Designing a minibinder against the IS66 accessory protein TnpB

The target is TnpB, an accessory protein of an IS66 family insertion sequence element from Erysipelotrichaceae. The sequence used here may be one domain of it.

Target sequence: MKLVRDDVRLYLITGTVDMRMGIDGYIAVVQNRLHMNVFDNSIFLFCNKDHSKLKMLYWDSTGFWLFYKRLEKGNHFKWIRDEENHSAVISEEQYGWLMQGLKIDQKRSIEAVSKKYA

The site centres on a target strand that bears aromatic side chains followed by basic ones. A 93-residue minibinder pairs its fourth strand with it.

Starting binder: GRYRERLSSGGVELDVERDEDSVEISFRDLDGNEFEIQASSANFQRFVAASGSLEELIENPERFVERAARIMGISEETAAIFRDFLIAYLEAQ

This is the structural model for those sequences.
């Protein structure tokens, strides 16, 4: 009866974030720096200065999870830079490209909504 | 007190660190990329209890992706990330 939900919102945090923090540190970044709701069926993606490390903060209705991925030497995430905005909403397709080390951009987000892959 | 435990499962070496409040699990995949899961101990225990059996998760990781996505209300891609982290942890139980 319950369908798989594709409505989890993915926020990419465009600035550099300290990767030494735990769950509470990233909650504080979202709440106090970004003024966003950490409980709103969302995943927040953070990256370090050299783009080798990624953390994901997620609230799953029972608690917070923090996921971390470090890429091996020479590999890096192709993170979005945005000097005007501290965060960007990305699609599941863009998330997939990001995790494969591929480039993502805002034009593909718009096209992905109209040509979304399952 | 804080515990630290090192386990091997499916060719993946797990480093589990926990206390009464939180669980932290780290491992490397077969490509050498480093992963870590962190959650409160209470939340992690509830999630494990709600996921069914360890045997079911271990026997069919791809089926876990579909079930986890439905249970947690997340995309299959995100569920695959959870699957990889959870399989390593559950095999260490």
């Amino acid at each position: 009866m319950k369908l798989v939900r594709d409505d989890v919102r993915l926020y990419l945090i465009t600035g550099t974030v300290d990767m030494r923090m735990g769950i509470d540190g990233y909650i504080a970044v979202v709440q106090n720096r970004l003024h966003m709701n950490v409980f709103d069926n969302s995943i927040f993606l953070f990256c370090n200065k050299d783009h080798s490390k990624l953390k994901m903060l997620y609230w799953d209705s029972t608690g917070f999870w923090l996921f971390y991925k470090r890429l091996e030497k020479g590999n890096h995430f192709k993170w979005i830079r945005d000097e005007e905005n501290h965060s960007a909403v990305i699609s599941e397709e863009q998330y997939g490209w990001l995790m494969q080390g591929l480039k993502i951009d805002q034009k593909r987000s718009i096209e992905a909504v109209s040509k979304k892959y399952a | 007190g804080r515990y630290r435990e090192r386990l091997s499962s499916g060719g993946v070496e797990l480093d589990v660190e926990r206390d009464e409040d939180s669980v932290e699990i780290s491992f490397r995949d077969l490509d050498g990329n480093e992963f870590e899961i962190q959650a409160s101990s209470a939340n992690f225990q509830r999630f494990v209890a709600a996921s069914g059996s360890l045997e079911e998760l271990i026997e069919n990781p791809e089926r876990f992706v579909e079930r986890a996505a439905r249970i947690m209300g997340i995309s299959e891609e995100t569920a695959a990330i959870f699957r990889d982290f959870l399989i390593a942890y559950l095999e260490a139980q």

Binder E34, E36 and Q38 form backbone hydrogen bonds with target R70, Y68 and L66, respectively. Binder I37, A39, F47 and F85 between them cover target W65 and F67. All structures and changes in binding described here come from computation, not measurement. Substitutions are always in the binder, and each variant is built on the best design so far.

The first variant is S75D+F82R. Loop residue S75 has no steady contact with the target, and F82, in helix 4, only grazes target F67. The variant looks like a worse binder than the starting design in the prediction. The binder shifts, and neither new residue holds a contact. A charge in place of the phenylalanine may disturb the binder's own packing.

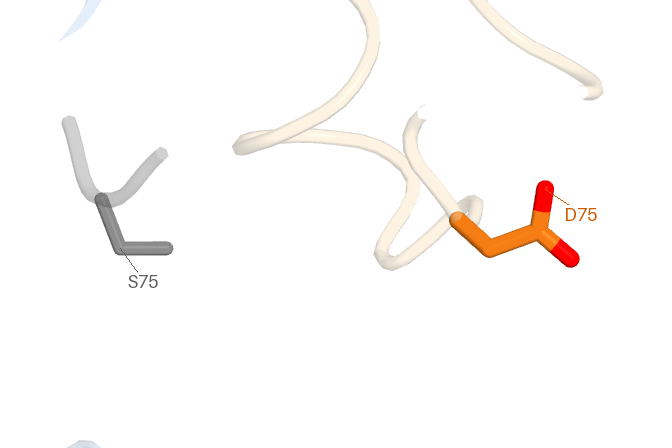
S75D with the old binder laid onto the new pose, the old side chain gray and the new one orange; target residues, blue in close-ups, are too distant to be drawn here. Dashes in these pictures mark polar contacts in a single prediction; only those that persist from model to model count as bonds in the text.

In E34R+N43D+S75D, the loop substitution is joined by changes to E34, which lies against target Y68 and forms a salt bridge with R70, and helix 1 residue N43, which touches target G63. In the model, this variant behaves as a binder roughly equivalent to the starting design, which is kept. R34 loses the salt bridge but retains the backbone bond, and D43 still meets G63. The binder shifts and gains hydrophobic contacts through its F64 and I71, which may offset the loss.

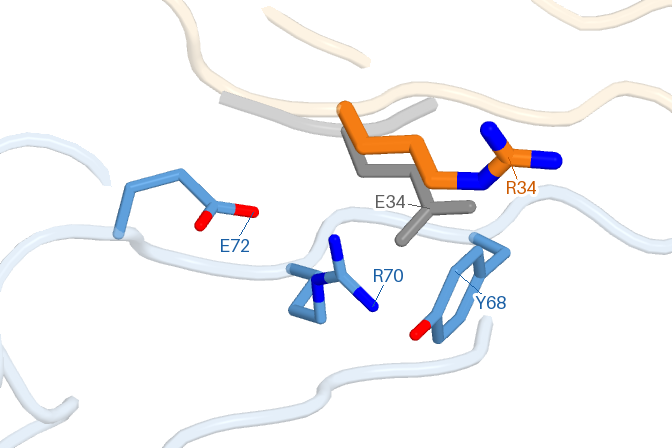
E34R with target Y68, R70 and E72.

F47K+A69L+I74F replaces F47, a helix 1 residue resting on target W65, and two residues without steady contacts, in helix 3 and the following loop. According to the prediction, it binds worse than the starting design. K47 does not engage the target, and the binder moves. Lysine is probably a poor substitute for a ring beside tryptophan, though the other substitutions may contribute.

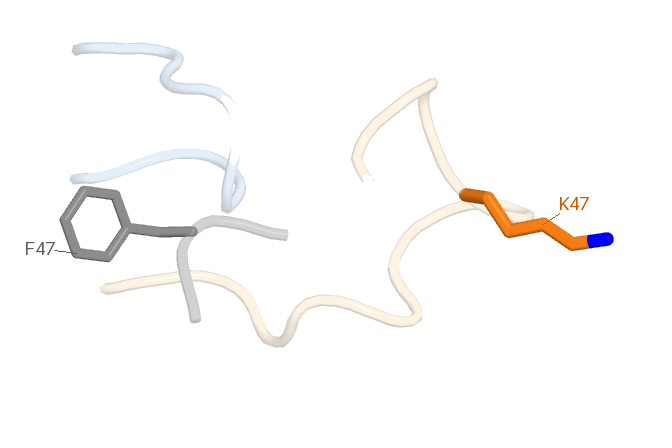
F47K, with the old binder laid onto the new pose.

R28T+E34G+A39G alters three strand residues. R28 pairs with target E72 while sitting near the like charge of R70, E34 pairs with R70, and A39 touches target W65. The modelled variant looks like a far worse binder than the starting design and cannot be placed reliably. Two flexible glycines may destabilize the pairing strand.

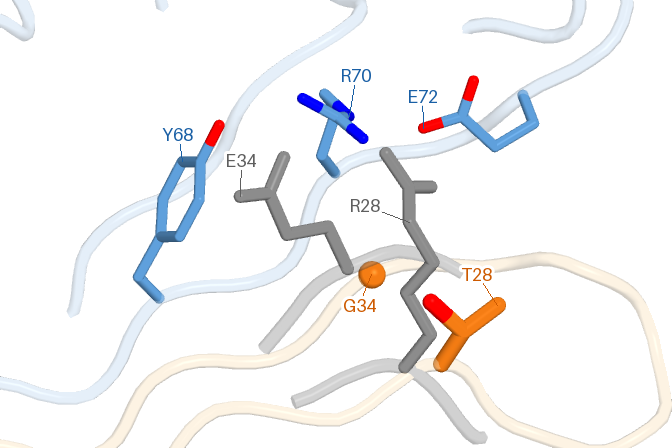
E34G and R28T with target Y68, R70 and E72.

F44L+I81L changes two light contacts: F44 in helix 1 brushes target W65, and I81 in helix 4 brushes target M56 and F67. The variant behaves as a compromised binder in the calculation, falling below the starting design with no dependable pose. Both positions stay hydrophobic, so side-chain shape may matter at one or both.

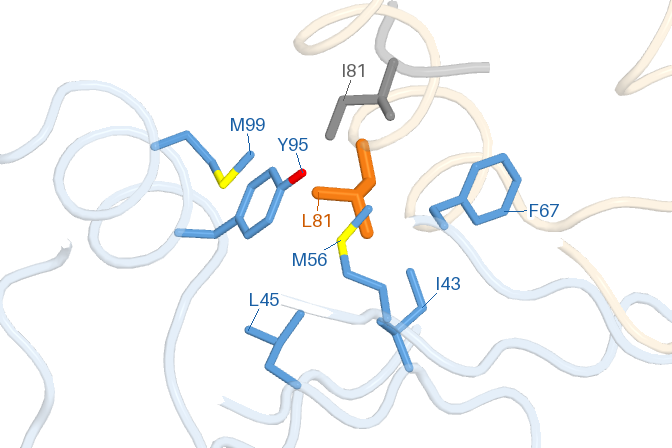
I81L laid onto the earlier pose, with target residues including I43, M56 and F67.

E66V+M72R+I74V changes helix 3 and the loop after it, at positions with no steady target contact. According to the prediction, it binds better than the starting design. The new residues make no steady contact either, but binder S75 now meets target D60, and binder E77 reaches target V8 and the backbone of R5. The effect may be indirect, through the seating of the loop and helix 4, and no single substitution can be credited. All three are carried forward.

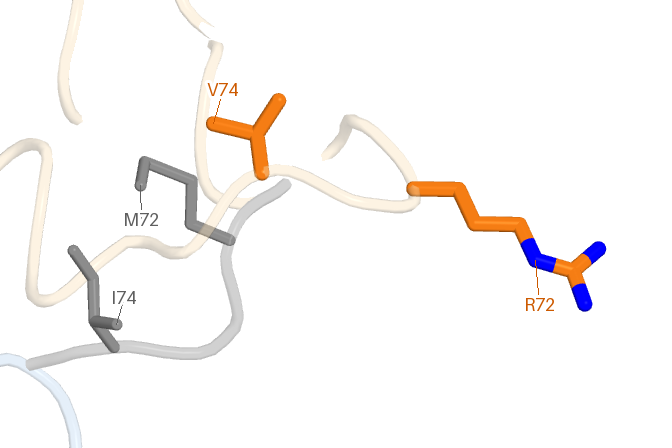
M72R and I74V, with the old binder laid onto the new pose.

F35I+V74I replaces F35, a strand 4 residue lying against target K69, and restores isoleucine at noncontacting position 74. The variant looks like a far worse binder than the best design so far in the model. I35 still touches K69, but binder residues 75 to 77 lose contacts with target D60, V4 and R5. A broad ring may cover the lysine's hydrocarbon stem better than a branched side chain does.

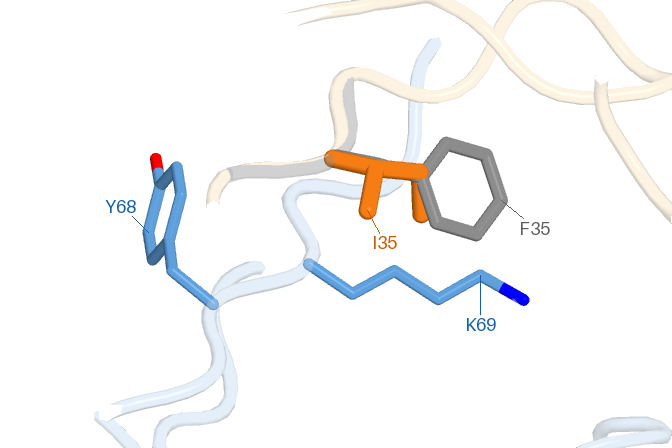
F35I with target Y68 and K69.

N33D+F35I pairs the same change beside target K69 with one at N33, which touches target L71 and hydrogen bonds to the backbone of E72. It behaves in the prediction as a severely compromised binder relative to the best design so far. D33 adds a salt bridge to K69, yet the binder shifts and the same contacts of residues 75 to 77 disappear. Since V74 is intact here, suspicion falls on F35I.

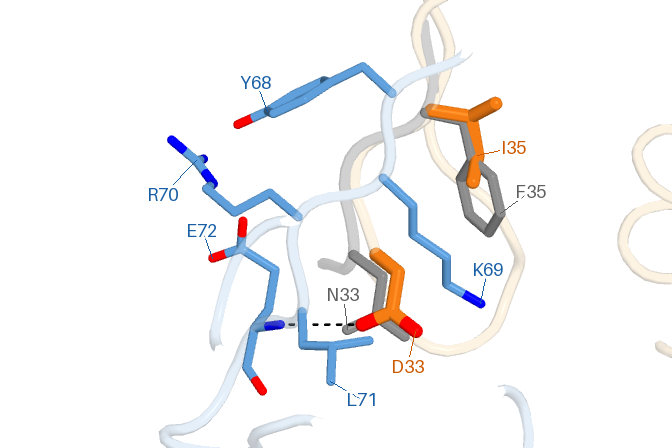
N33D and F35I with target residues Y68 through E72.

I37L+N43T+V74I changes strand residue I37, which covers target W65 and F67, and N43, now hydrogen bonded to target T62, along with noncontacting V74. It is predicted to bind worse than the best design so far. L37 keeps both aromatic partners, while T43 trades the hydrogen bond for contact with target G63 and W65. That trade, or the contacts again lost by binder residues 75 to 77, could be responsible.

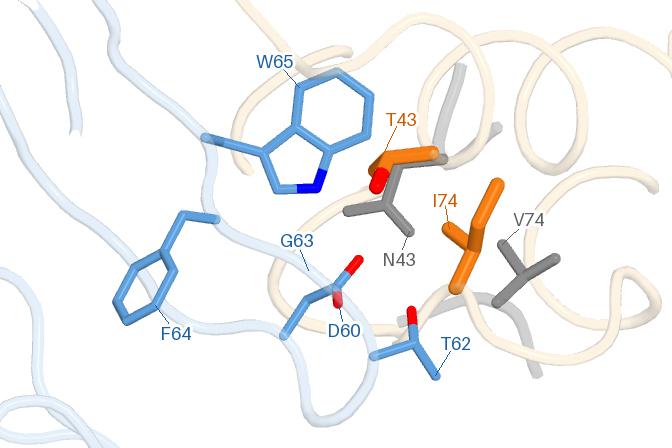
N43T and V74I with target residues including D60, T62, G63 and W65.

F35I+D84I alters the ring on target K69 and a helix 4 aspartate that touches target M1. The computed variant looks like a much worse binder than the best design so far. I35 stays on K69, I84 loses M1, and the binder shifts. F35I has now fared badly with three different companions, which suggests that it is itself costly.

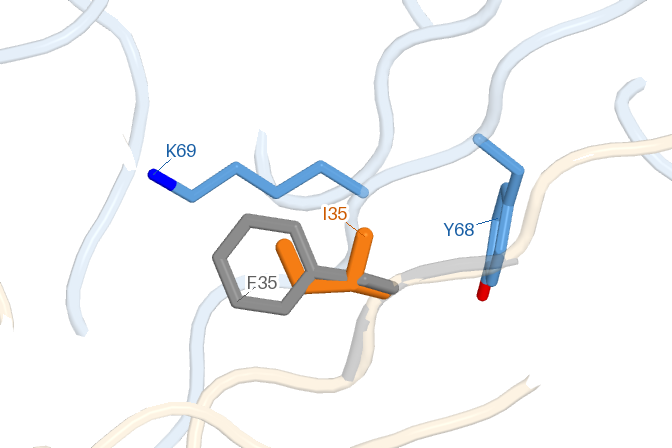
F35I beside target Y68 and K69.

F35V+N43D+F85I changes the partners of target K69 and T62, together with helix 4 residue F85, which nestles among target M56, F67, Y68 and M99. In the model it behaves as a badly compromised binder beside the best design so far, and its placement is uncertain. Losing two large rings probably removes too much packing surface.

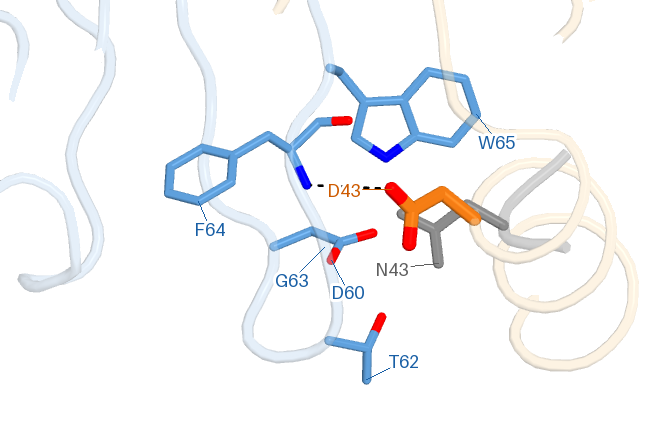
N43D with target D60 and T62 through W65.

D31S+I81A replaces a loop aspartate that skims target E72 and K73, and I81, now seated against target M1, M56 and F67. According to the prediction, it binds far worse than the best design so far. No reliable pose emerges, but alanine plausibly leaves a gap in that hydrophobic patch.

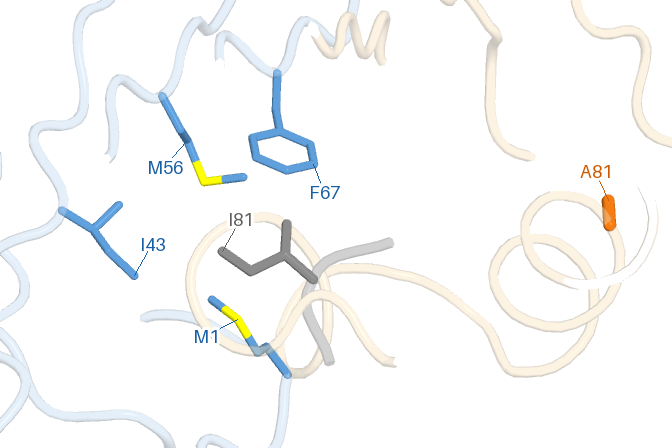
I81A laid onto the earlier pose, with target M1, I43, M56 and F67.

F35V+V65L+E77S changes the ring on target K69, a helix 3 valine that grazes target V4, and helix 4 residue E77, which lies against target L3, R5, V8 and Y58. The variant looks like a far worse binder than the best design so far in the calculation. V35 and S77 make only glancing contacts, and L65 holds none. Shortening the side chains at 35 and 77 may loosen two parts of the interface at once.

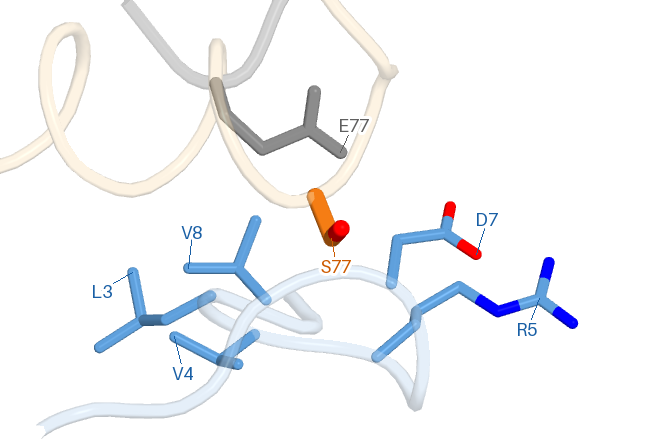
E77S with target L3, V4, R5, D7 and V8, the old binder laid onto the new pose.

E77S+T78I+F85L lies wholly in helix 4. Besides E77 and F85, with their broad contacts, it changes T78, which hydrogen bonds to target D60 and touches W65. It behaves in the prediction as a weaker binder than the best design so far. S77 keeps only target Y58 and L85 only F67, while I78 gains aromatic neighbours but gives up the hydrogen bond. The added packing apparently does not repay the losses.

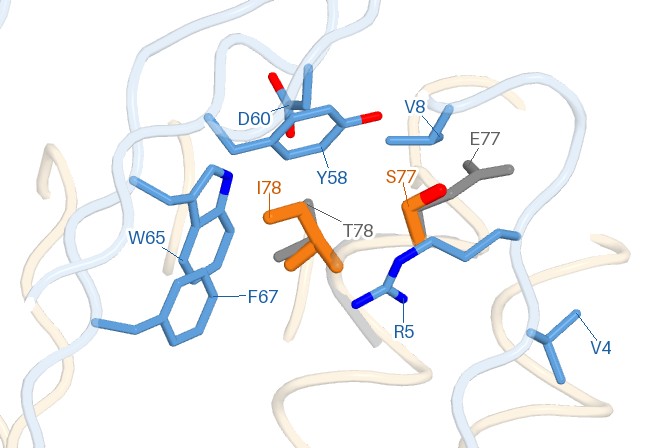
E77S and T78I with target residues including Y58, D60, W65 and F67.

N33Q+E34L+S75P changes N33, on target L71 and E72, E34, on target Y68 and R70, and S75, on target D60. The prediction has it binding worse than the best design so far. P75 still meets D60, but Q33 loses the hydrogen bond to E72, and L34 loses Y68 and the salt bridge. The original polar pair probably suits this end of the strand better.

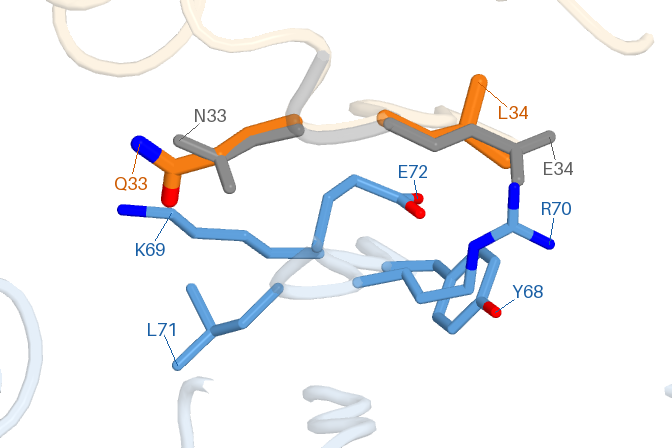
E34L and N33Q with target residues Y68 through E72.

F35H+A39W+F82A replaces the ring on target K69, the alanine against target W65 and a phenylalanine that brushes target F67. The modelled variant looks like a far worse binder than the best design so far and has no trustworthy pose. Tryptophan may crowd a space suited to a methyl group, though either lost phenylalanine could also matter.

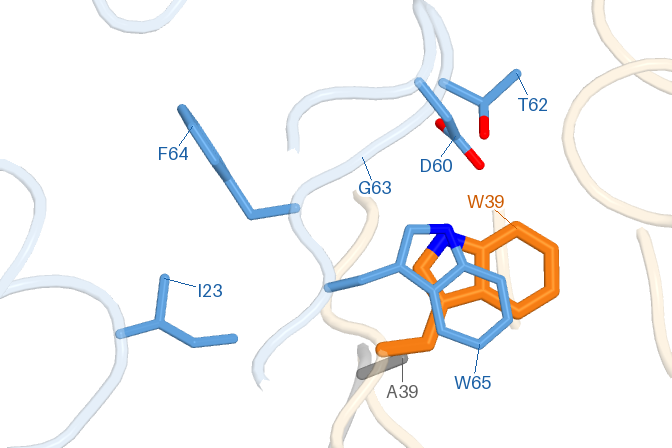
A39W with target residues including I23, F64 and W65.

R28E+E77A reverses the charge of strand 3 residue R28, close to target R70, and trims E77, which spans target L3, R5, V8 and Y58. The variant behaves in the prediction as a greatly improved binder over the best design so far, and both substitutions are carried forward. E28 only grazes R70, so relief of repulsion is a likelier explanation than a new salt bridge. A77 keeps Y58, while binder E76 gains target R5 and binder T78 gains target F67. Alanine favors a helix more than the serine tried earlier and may help helix 4 settle, but the two substitutions' contributions cannot be separated.

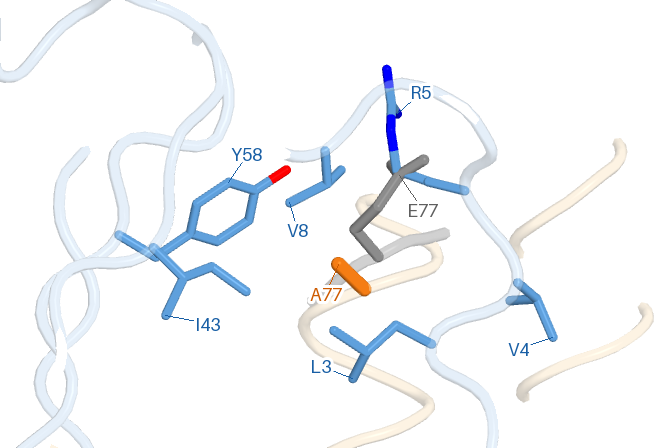
E77A with target L3, V4, R5, V8, I43 and Y58.

E34N+F35M changes the neighbouring strand residues that meet target Y68, K69 and R70. According to the prediction, it binds far worse than the best design so far. N34 keeps the backbone pairing and hydrogen bonds to target E72, but loses Y68 and the R70 salt bridge. M35 still touches K69. Because an earlier variant tolerated losing that salt bridge, the missing ring may be the larger cost.

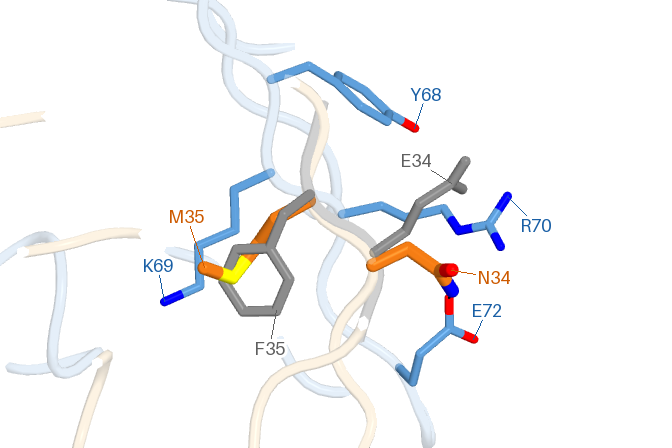
E34N and F35M with target Y68, K69, R70 and E72.

F35Y+I81V+F85R alters F35 on target K69, I81 on target L3 and F67, and F85 on target M56, F67 and Y68. In the model it looks like a much worse binder than the best design so far, with no reliable placement. Burying arginine in a hydrophobic patch is a likely penalty, so this says little about tyrosine alone at position 35.

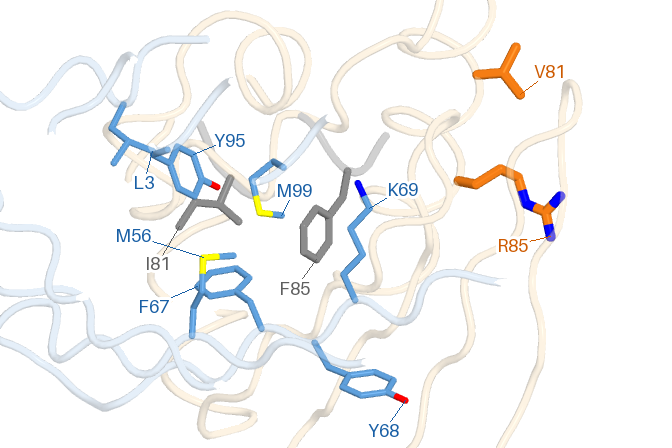
F85R and I81V laid onto the earlier pose, with target residues including L3, M56, F67 and Y68.

The best design overall is the starting binder with R28E+E66V+M72R+I74V+E77A. It is predicted to bind far better than the start, and its interface is modelled with confidence.

Final binder: GRYRERLSSGGVELDVERDEDSVEISFEDLDGNEFEIQASSANFQRFVAASGSLEELIENPERFVVRAARIRGVSEATAAIFRDFLIAYLEAQ

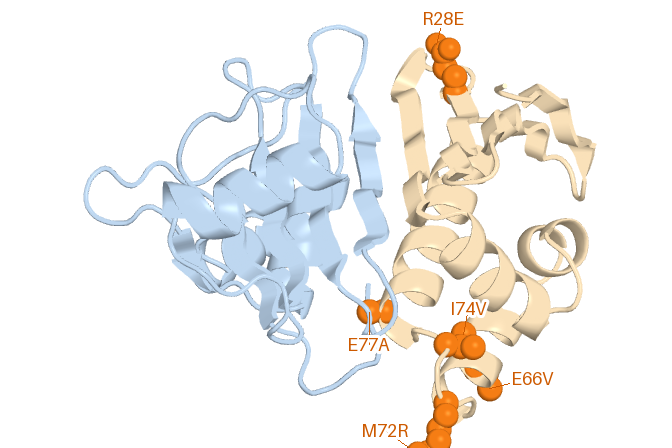
The final complex, with the target pale blue, the binder pale orange and the side chains that differ from the start as orange spheres.

The predictions favor a binder that pairs with target L66, Y68 and R70 through the backbone of its residues 38, 36 and 34. Along that binder strand, they favor asparagine at 33, glutamate at 34, isoleucine at 37, a small alanine at 39 and especially phenylalanine at 35, against target K69. Every variant lacking F35 is predicted to bind far worse, although none changes it alone. Near target R70, the preferred design has an acidic residue at binder position 28 in place of a basic one.

Beside the strand, the predictions favor hydrophobic cover: binder F44 and F47 on target W65, and full-sized I81 and F85 around target F67, with binder N43 hydrogen bonding to target T62. Helix 4 does best against the target's N-terminal residues and Y58 in a design with alanine at 77, preceded by V66, R72 and V74, which seem to act indirectly. Judging from substitutions made in combination, the things to avoid are glycines in the pairing strand, bulk at 39, loss of the ring at 35, and smaller or charged side chains at the large hydrophobic positions.